The target is a HEAT repeat domain-containing protein from Streptomyces, and the sequence used here may be a single domain of it.

Target sequence: MPLLDDPSGAVVREVAVTLAPSADRLPEAWLRDRLAADRPDHVRKASFRLLSAHRSMARLRCFLDLLDDRDPTLRAAARASLARWAPSDAASAYRALPDEDRARLDTLLDRAAATVGERRVTVLRWYLQASR

The site lies mostly along the target's last helix and the tail that follows, together with a nearby loop. The binder is a nanobody (VHH) of 122 residues.

Starting nanobody: EVQLQASGGGLVQAGGSLRLSCAASGSILSITNGAWYRQSPGKERELVAKSSPDFLAYADSVKGRFTISNDAAKNTVDLQMNSLKPEDTAVYYCNALVYATSGGTTKLLDVWGQGTQVTVSS

Predicted structure:
Amino acid sequence: MPLLDDPSGAVVREVAVTLAPSADRLPEAWLRDRLAADRPDHVRKASFRLLSAHRSMARLRCFLDLLDDRDPTLRAAARASLARWAPSDAASAYRALPDEDRARLDTLLDRAAATVGERRVTVLRWYLQASR
Amino acid sequence: EVQLQASGGGLVQAGGSLRLSCAASGSILSITNGAWYRQSPGKERELVAKSSPDFLAYADSVKGRFTISNDAAKNTVDLQMNSLKPEDTAVYYCNALVYATSGGTTKLLDVWGQGTQVTVSS
């Protein structure tokens, strides 16, 4: 899909703004591919916008994955977003994930402590009931 | 070490009320987040109520009948259960995030209590 792959930053930004209200209709894997470290910065930023508007588990995975990203702007945005993350349906959405997706998310949460601190990870897990 | 102690369970007639209390003990400073879960025989544990300074949620099956609250003076997380039904029969478990001091540092701990049985007869 070429929607975010245009060389123009202005075009891609406009597309992301237009699609944000319907971000849940975009495949998570397609968006994550456009956030990969080898993608152009304007494509990565647009994908981040859309993932940030996506369902809560895709959003949480995105923020956790970006904590060690090469781009300091995306690292800062992900850190800020995790500090405010508290979706009401977090536990049920977490339980609905396939086992392999839950295991990956738990691994990301373990690694996040070095960046956002143990207290924040404890709070995130509490919303998810991911431990015990 | 920090422990949570759940109390207030028992046998009650349908339509009745119970108040569950979850008290933190040990070297604690405060409870900041609290939740109650329940598990019926043959079923998975389910959320009943969850509360933090910025967040309040109830299971649909208990909305309007149950109220979660914190008592800062007692360091408890309480669950007031009204209009009880036989389907509310379960072991109820409390859970909390607790600030505690260990070795001169403050830590935030995710602690679970032992269950307390609630049985609602028809």
């Amino acid at each position: 899909m070429p929607l975010l792959d245009d060389p123009s930053g202005a075009v891609v930004r406009e597309v992301a703004v237009t699609l944000a209200p319907s971000a849940d209709r975009l495949p998570e894997a397609w968006l994550r591919d456009r956030l990969a470290a080898d993608r152009p910065d304007h494509v990565r930023k647009a994908s981040f916008r859309l993932l940030s508007a996506h369902r809560s588990m895709a959003r949480l995975r995105c923020f956790l994955d970006l904590l060690d990203d090469r781009d300091p702007t995306l690292r800062a945005a992900a850190r800020a977003s995790l500090a405010r993350w508290a979706p009401s349906d977090a536990a049920s959405a977490y339980r609905a994930l396939p086992d392999e997706d839950r295991a990956r998310l738990d691994t990301l949460l373990d690694r996040a402590a070095a960046t956002v601190g143990e207290r924040r990870v404890t709070v995130l897990r509490w919303y998810l009931q991911a431990s015990r | 070490e920090v422990q949570l102690q759940a109390s207030g369970g028992g046998l009650v007639q349908a339509g009745g009320s119970l108040r569950l209390s979850c008290a933190a003990s040990g070297s604690i400073l405060s409870i900041t987040n609290g939740a109650w879960y329940r598990q019926s025989p043959g079923k998975e544990r389910e959320l009943v109520a969850k509360s933090s300074p910025d967040f309040l949620a109830y299971a649909d099956s208990v909305k309007g009948r149950f109220t979660i609250s914190n008592d800062a003076a007692k360091n408890t997380v309480d669950l007031q259960m009204n209009s009880l039904k036989p389907e509310d029969t379960a072991v109820y478990y409390c859970n909390a995030l607790v600030y505690a001091t260990s070795g001169g540092t403050t830590k935030l701990l995710d602690v679970w209590g032992q269950g307390t049985q609630v049985t609602v007869s028809s």

Residues are numbered sequentially along each chain, not by an antibody scheme. The target's helix presents Arg119, Thr122, Val123, Trp126 and Tyr127, its tail runs from Gln129 to Arg132, and its loop includes Ala86, Pro87 and Ser88. Each mutant is compared with the parent, meaning the best design so far. All structures, and all verdicts on whether binding improves, declines or holds, are computed rather than measured.

What does D110T do in the nanobody's CDR3?

It ranks worse than the parent and is dropped. Asp110 only grazes the target's Trp126, and threonine makes similarly faint contact with Trp126 and Thr122. The replacement trades a negative charge for a neutral, branched side chain, but such marginal contacts do not explain the decline.

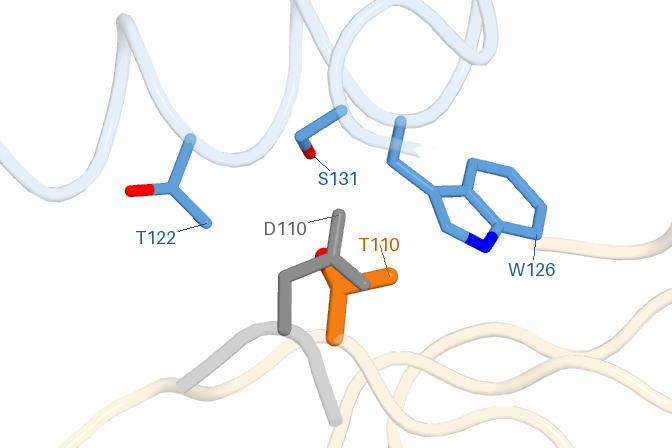
Close-up of D110T, with the old side chain in gray, the new one in orange, and the target's Thr122, Trp126 and Ser131 in blue. The close-ups each come from a single predicted structure, whose polar contacts are dashed; the description keeps to bonds found in a majority of the models.

How does T106D, elsewhere in CDR3, compare?

It ranks about level with the parent, so Thr106 stays. The threonine rests against the target's Arg119 and hydrogen-bonds to it through its backbone. Aspartate could in principle pair with that arginine, yet here it makes no lasting contact with the target. The contacts of Thr106 therefore seem dispensable.

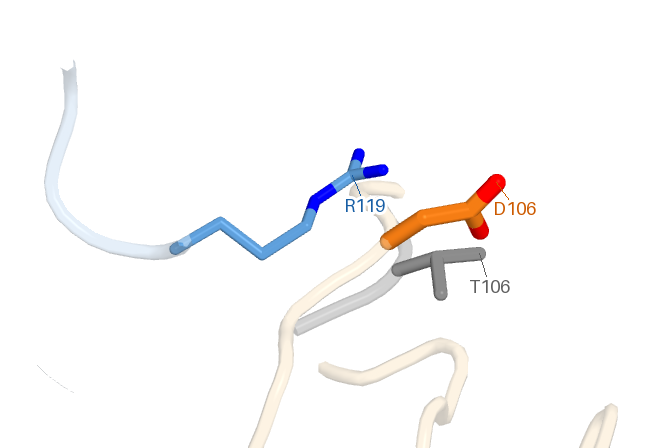
The T106D replacement, shown with the target's Arg119.

What happens when L97S puts a small polar side chain into CDR3?

The modelled interaction gets far weaker, and leucine is kept. Leu97 lies against the target's Val123 and Trp126, a nonpolar patch on the helix. The mutant cannot be placed on the target with confidence, so its contacts are unknown, but serine is probably too small and polar to cover that patch.

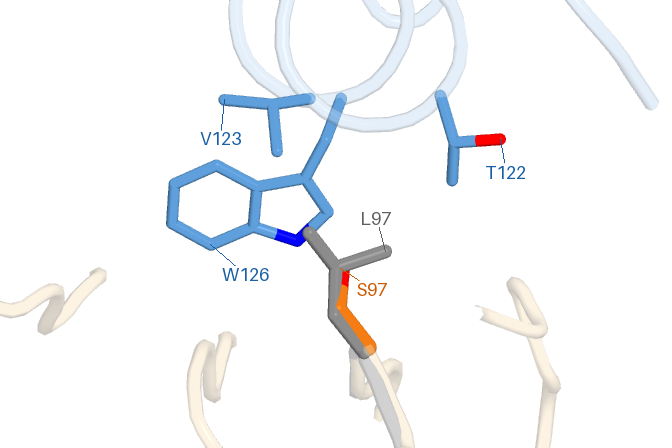
L97S laid onto the parent's pose, beside the target's Thr122, Val123 and Trp126.

And L97F, with an aromatic ring at the same position?

This mutant also scores far below the parent and is set aside. No reliable binding arrangement emerges to compare with leucine's fit against the target's Val123 and Trp126. Since phenylalanine is hydrophobic too, the result suggests that size and shape matter here as well.

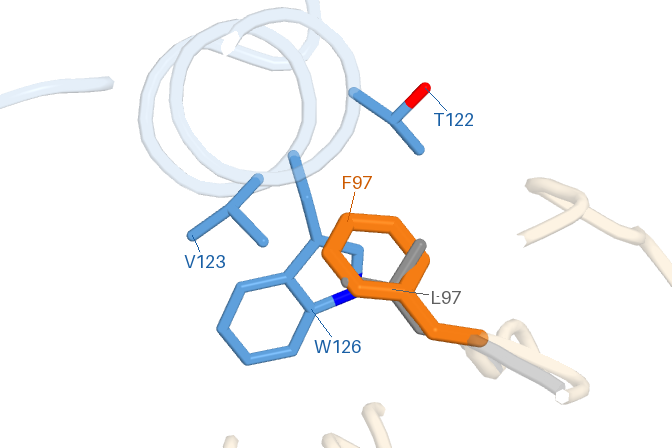
L97F superimposed on the parent's pose, with the target's Thr122, Val123 and Trp126.

How does Y99D, which exchanges a CDR3 ring for an acid, fare?

It is predicted to stabilize the complex, and the mutant becomes the parent. Tyr99 leans on the target's Arg119, whereas Asp99 forms a salt bridge with it. The backbone hydrogen bond from the binder's Thr106 to that arginine disappears, but pairing the opposite charges appears to more than compensate. Placement matters, since aspartate at position 106 makes no such bridge.

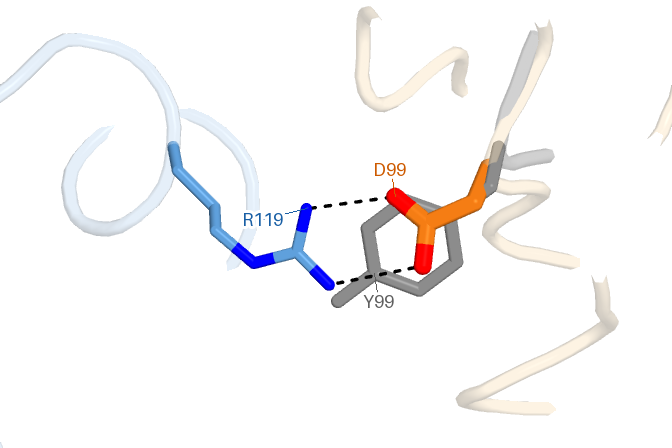
Y99D next to the target's Arg119.

What is the effect of N33H in CDR1?

The ranking is essentially unchanged, and the parent keeps Asn33. Asparagine and histidine both sit against the target's Trp126, so the ring seems to do much the same job as the amide. Added contact between the binder's Ser52 and the target's Tyr127 brings no evident benefit.

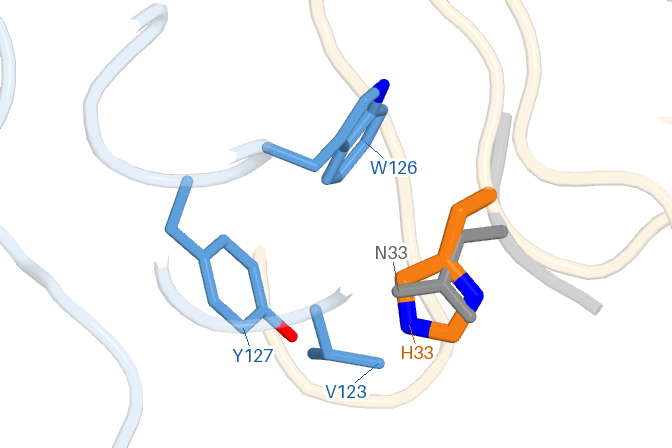
N33H among the target's Val123, Trp126 and Tyr127.

What comes of N95L, at the base of CDR3?

It comes out far behind in the prediction and is discarded. Asn95 hydrogen-bonds to the target's Trp126, while leucine, similar in size but nonpolar, can only press against it. The binder's Phe55 also loses touch with the target's Ala86. The likely lesson is that nonpolar contact cannot stand in for this hydrogen bond.

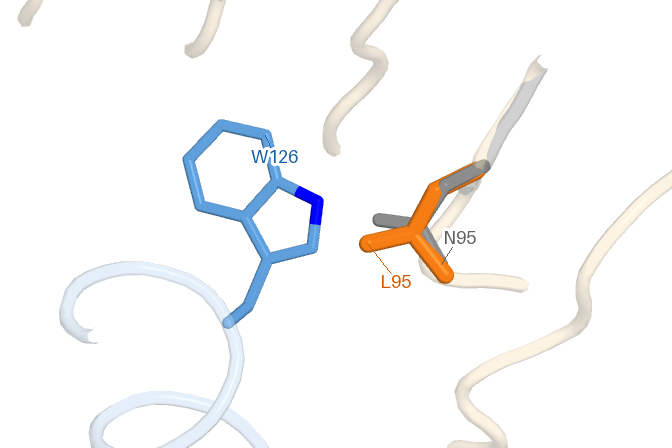
N95L and the target's Trp126, with the parent laid onto the mutant's pose.

Where does A35M, a longer side chain in CDR1, rank?

It ranks worse, so Ala35 remains. Alanine scarcely reaches the target's Trp126, and methionine lies against both Trp126 and Gln129. However, the binder's Lys50 loses its hydrogen bond to the backbone of Trp126. The extra bulk may disturb neighbouring interactions by more than its own contacts are worth.

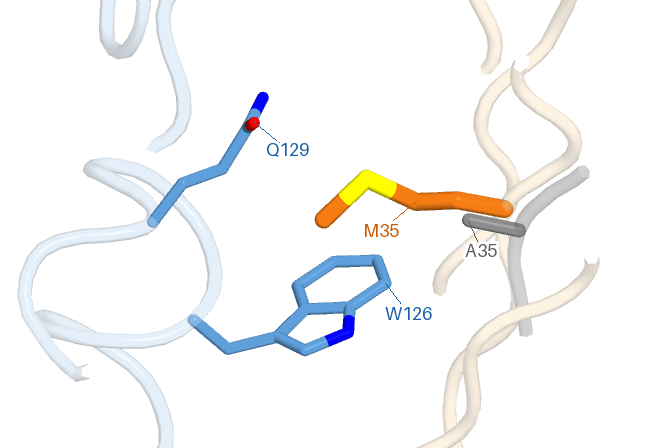
A35M alongside the target's Trp126 and Gln129.

How does L97F behave now that the parent carries Asp99?

Again it scores far below the parent and is not kept. Leucine sits on the target's Val123 and Trp126, while the phenylalanine mutant has no dependable placement. Having Asp99 nearby evidently does not make the ring acceptable.

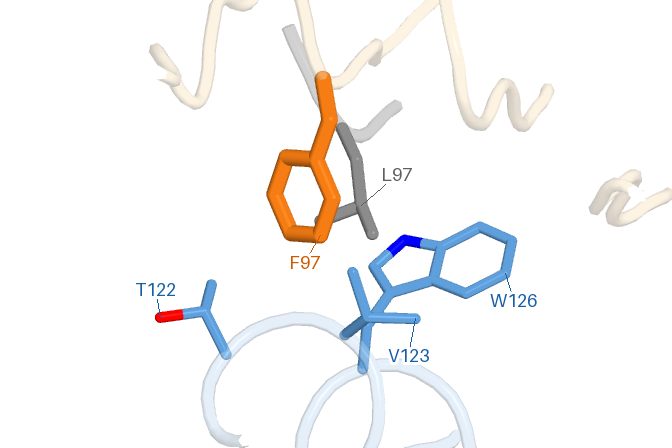
L97F in a view of the target's Thr122, Val123 and Trp126.

What does L108W do to the complex?

This CDR3 replacement is predicted to destabilize it greatly, and Leu108 stays. Leucine contacts the target's Arg119 and Thr122, whereas tryptophan contacts Arg119 and Val123, and the salt bridge from the binder's Asp99 is lost.

The changes spread further. The binder's Phe55 leaves the target's Pro87, its Ala35 settles against Trp126, and its Lys50 switches its hydrogen bond from the target's backbone at Trp126 to that at Tyr127. The large indole plausibly disrupts the arrangement around Arg119 and shifts the fit elsewhere.

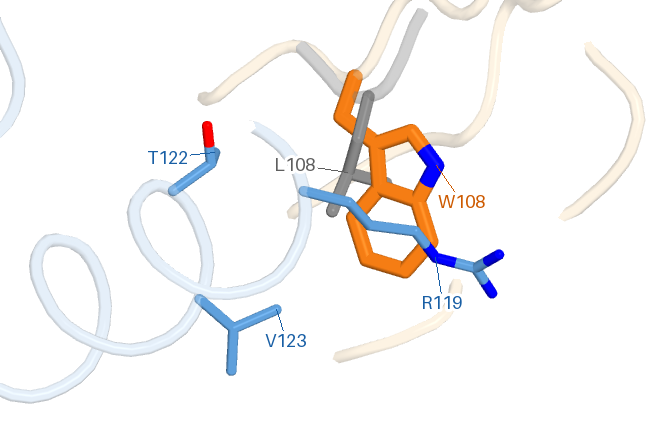
L108W with the target's Arg119, Thr122 and Val123.

What about N95F, an aromatic ring at the base of CDR3?

The mutant ranks far worse, and asparagine is retained. Phenylalanine lies against the target's Trp126 and Gln129 but cannot make asparagine's hydrogen bond to Trp126. A new hydrogen bond from the binder's Lys50 to the backbone of the target's Tyr127 does not rescue it. With leucine and phenylalanine both falling well short, position 95 appears to need a polar partner for the tryptophan.

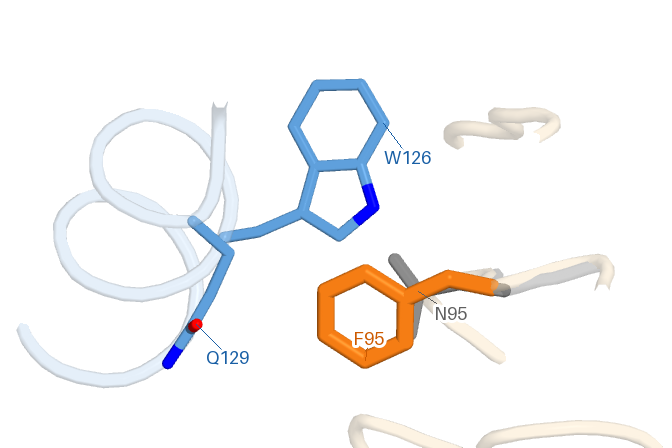
N95F beside the target's Trp126 and Gln129, with the parent laid onto the mutant's pose.

How does the prediction respond when L97A trims a CDR3 side chain to a methyl group?

The modelled interaction gets much weaker, so the parent stands. Alanine still touches the target's Trp126 but gives up Val123. New contacts from the binder's Ala35 to Trp126, and from its Lys50 to the backbone of the target's Tyr127, do not make up the difference. Taken with serine and phenylalanine, this suggests that leucine has the size and shape to span Val123 and Trp126 without crowding them.

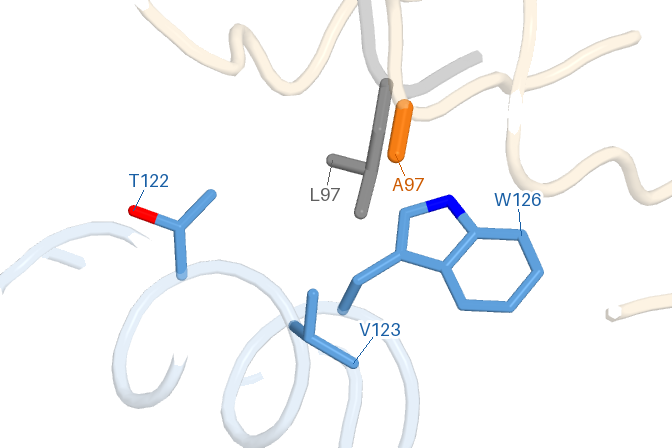
L97A, drawn with the target's Thr122, Val123 and Trp126.

What follows when D110N turns a CDR3 acid into its amide?

The mutant comes out ahead in the prediction and becomes the parent, now carrying Y99D and D110N. Where Asp110 only brushes the target's Trp126, Asn110 hydrogen-bonds to Gln129 in the tail. The binder's framework residue Arg45 also gains contact with the target's Ser131. Threonine removes the same charge yet ranks worse, so the benefit probably depends on the amide's reach and hydrogen bonding.

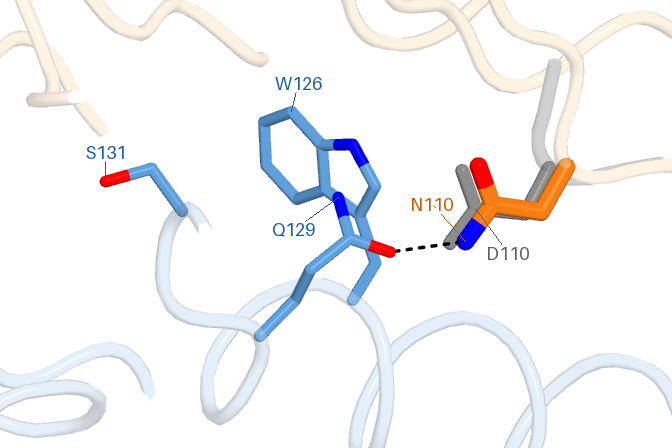
D110N near the target's Trp126, Gln129 and Ser131.

How does N33H fare in this parent?

Once more it scores about the same, and it is not adopted. Histidine keeps asparagine's contact with the target's Trp126 and adds Val123. Meanwhile, the binder's Arg45 comes against the target's Arg132, bringing positive charges close together. These effects may offset each other, or each may simply be small.

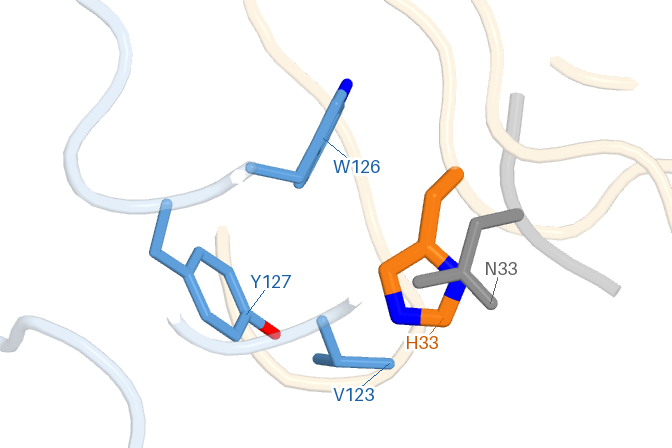
N33H, shown with the target's Val123, Trp126 and Tyr127.

What does A57F do in CDR2?

Predicted binding holds roughly steady, and Ala57 stays. Alanine has no consistent contact with the target, and even the much larger phenylalanine only skims the target's Ser88. This position seems too peripheral for the added ring to matter.

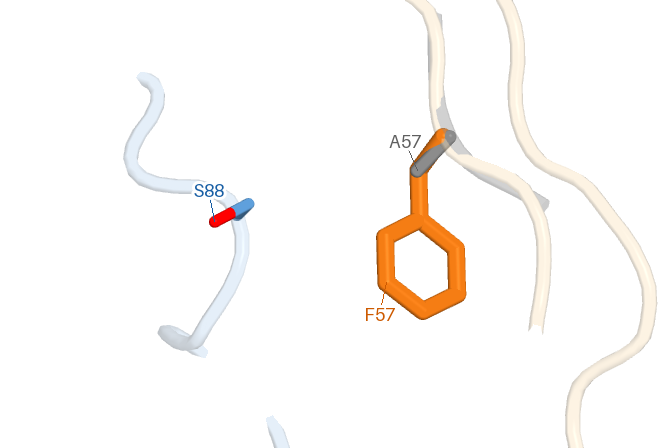
A57F and the target's Ser88.

And how does F55L, also in CDR2, compare?

It scores above the parent and is carried forward. Phe55 spreads across the target's Ala86, Pro87, Ser88 and Tyr127, while leucine keeps only Ser88 and Tyr127. The binder's Ser52 gains close contact with Tyr127. At the target's Gln129, a backbone hydrogen bond from the binder's Lys50 and a contact from its Trp112 are lost. A smaller side chain may let CDR2 settle better around Tyr127, although the contacts alone do not account for the gain.

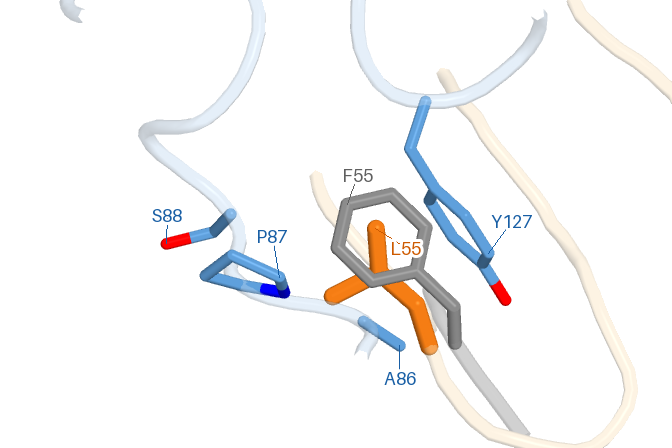
F55L with the target's Ala86, Pro87, Ser88 and Tyr127.

Which design ranks best overall?

It is the nanobody carrying Y99D, D110N and F55L, which ranks far better than the starting design and has a confidently predicted interface.

Final nanobody: EVQLQASGGGLVQAGGSLRLSCAASGSILSITNGAWYRQSPGKERELVAKSSPDLLAYADSVKGRFTISNDAAKNTVDLQMNSLKPEDTAVYYCNALVDATSGGTTKLLNVWGQGTQVTVSS

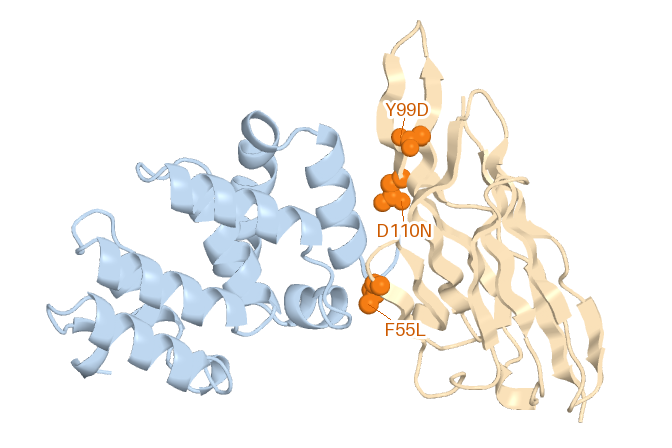
The whole final complex, with the target in pale blue, the binder in pale orange, and the side chains that differ from the start as orange spheres.

What does this target want from a binder?

The predictions favor an interface built around the target's Trp126, with both nonpolar and polar partners. The binder's Leu97 spans that tryptophan and Val123, and its Asn95 hydrogen-bonds to Trp126 and Gln129. Every replacement tried at these two positions ranks far worse. The binder's Asn33, Lys50 and Ser52 complete the surroundings of the tryptophan, with histidine tolerated at position 33.

Around this core, the predictions favor an acid at binder position 99 to pair with the target's Arg119, and leucine at 108 against Arg119 and Thr122. They also favor an amide at 110 for the target's Gln129, and leucine over phenylalanine at 55, beside Ser88 and Tyr127. The binder's framework residues Tyr37, Arg45 and Trp112 cover the target's tail, though no mutant tests them.

The choices to avoid are shrinking or enlarging Leu97, nonpolar side chains at 95, added bulk at 35 or 108, and threonine at 110. The replacements tried at 57 and 106 make little difference. Across these mutants, the amount of contact is a poor guide to predicted binding, which appears to depend more on matching each side chain's size, charge and hydrogen bonding to its place on the target.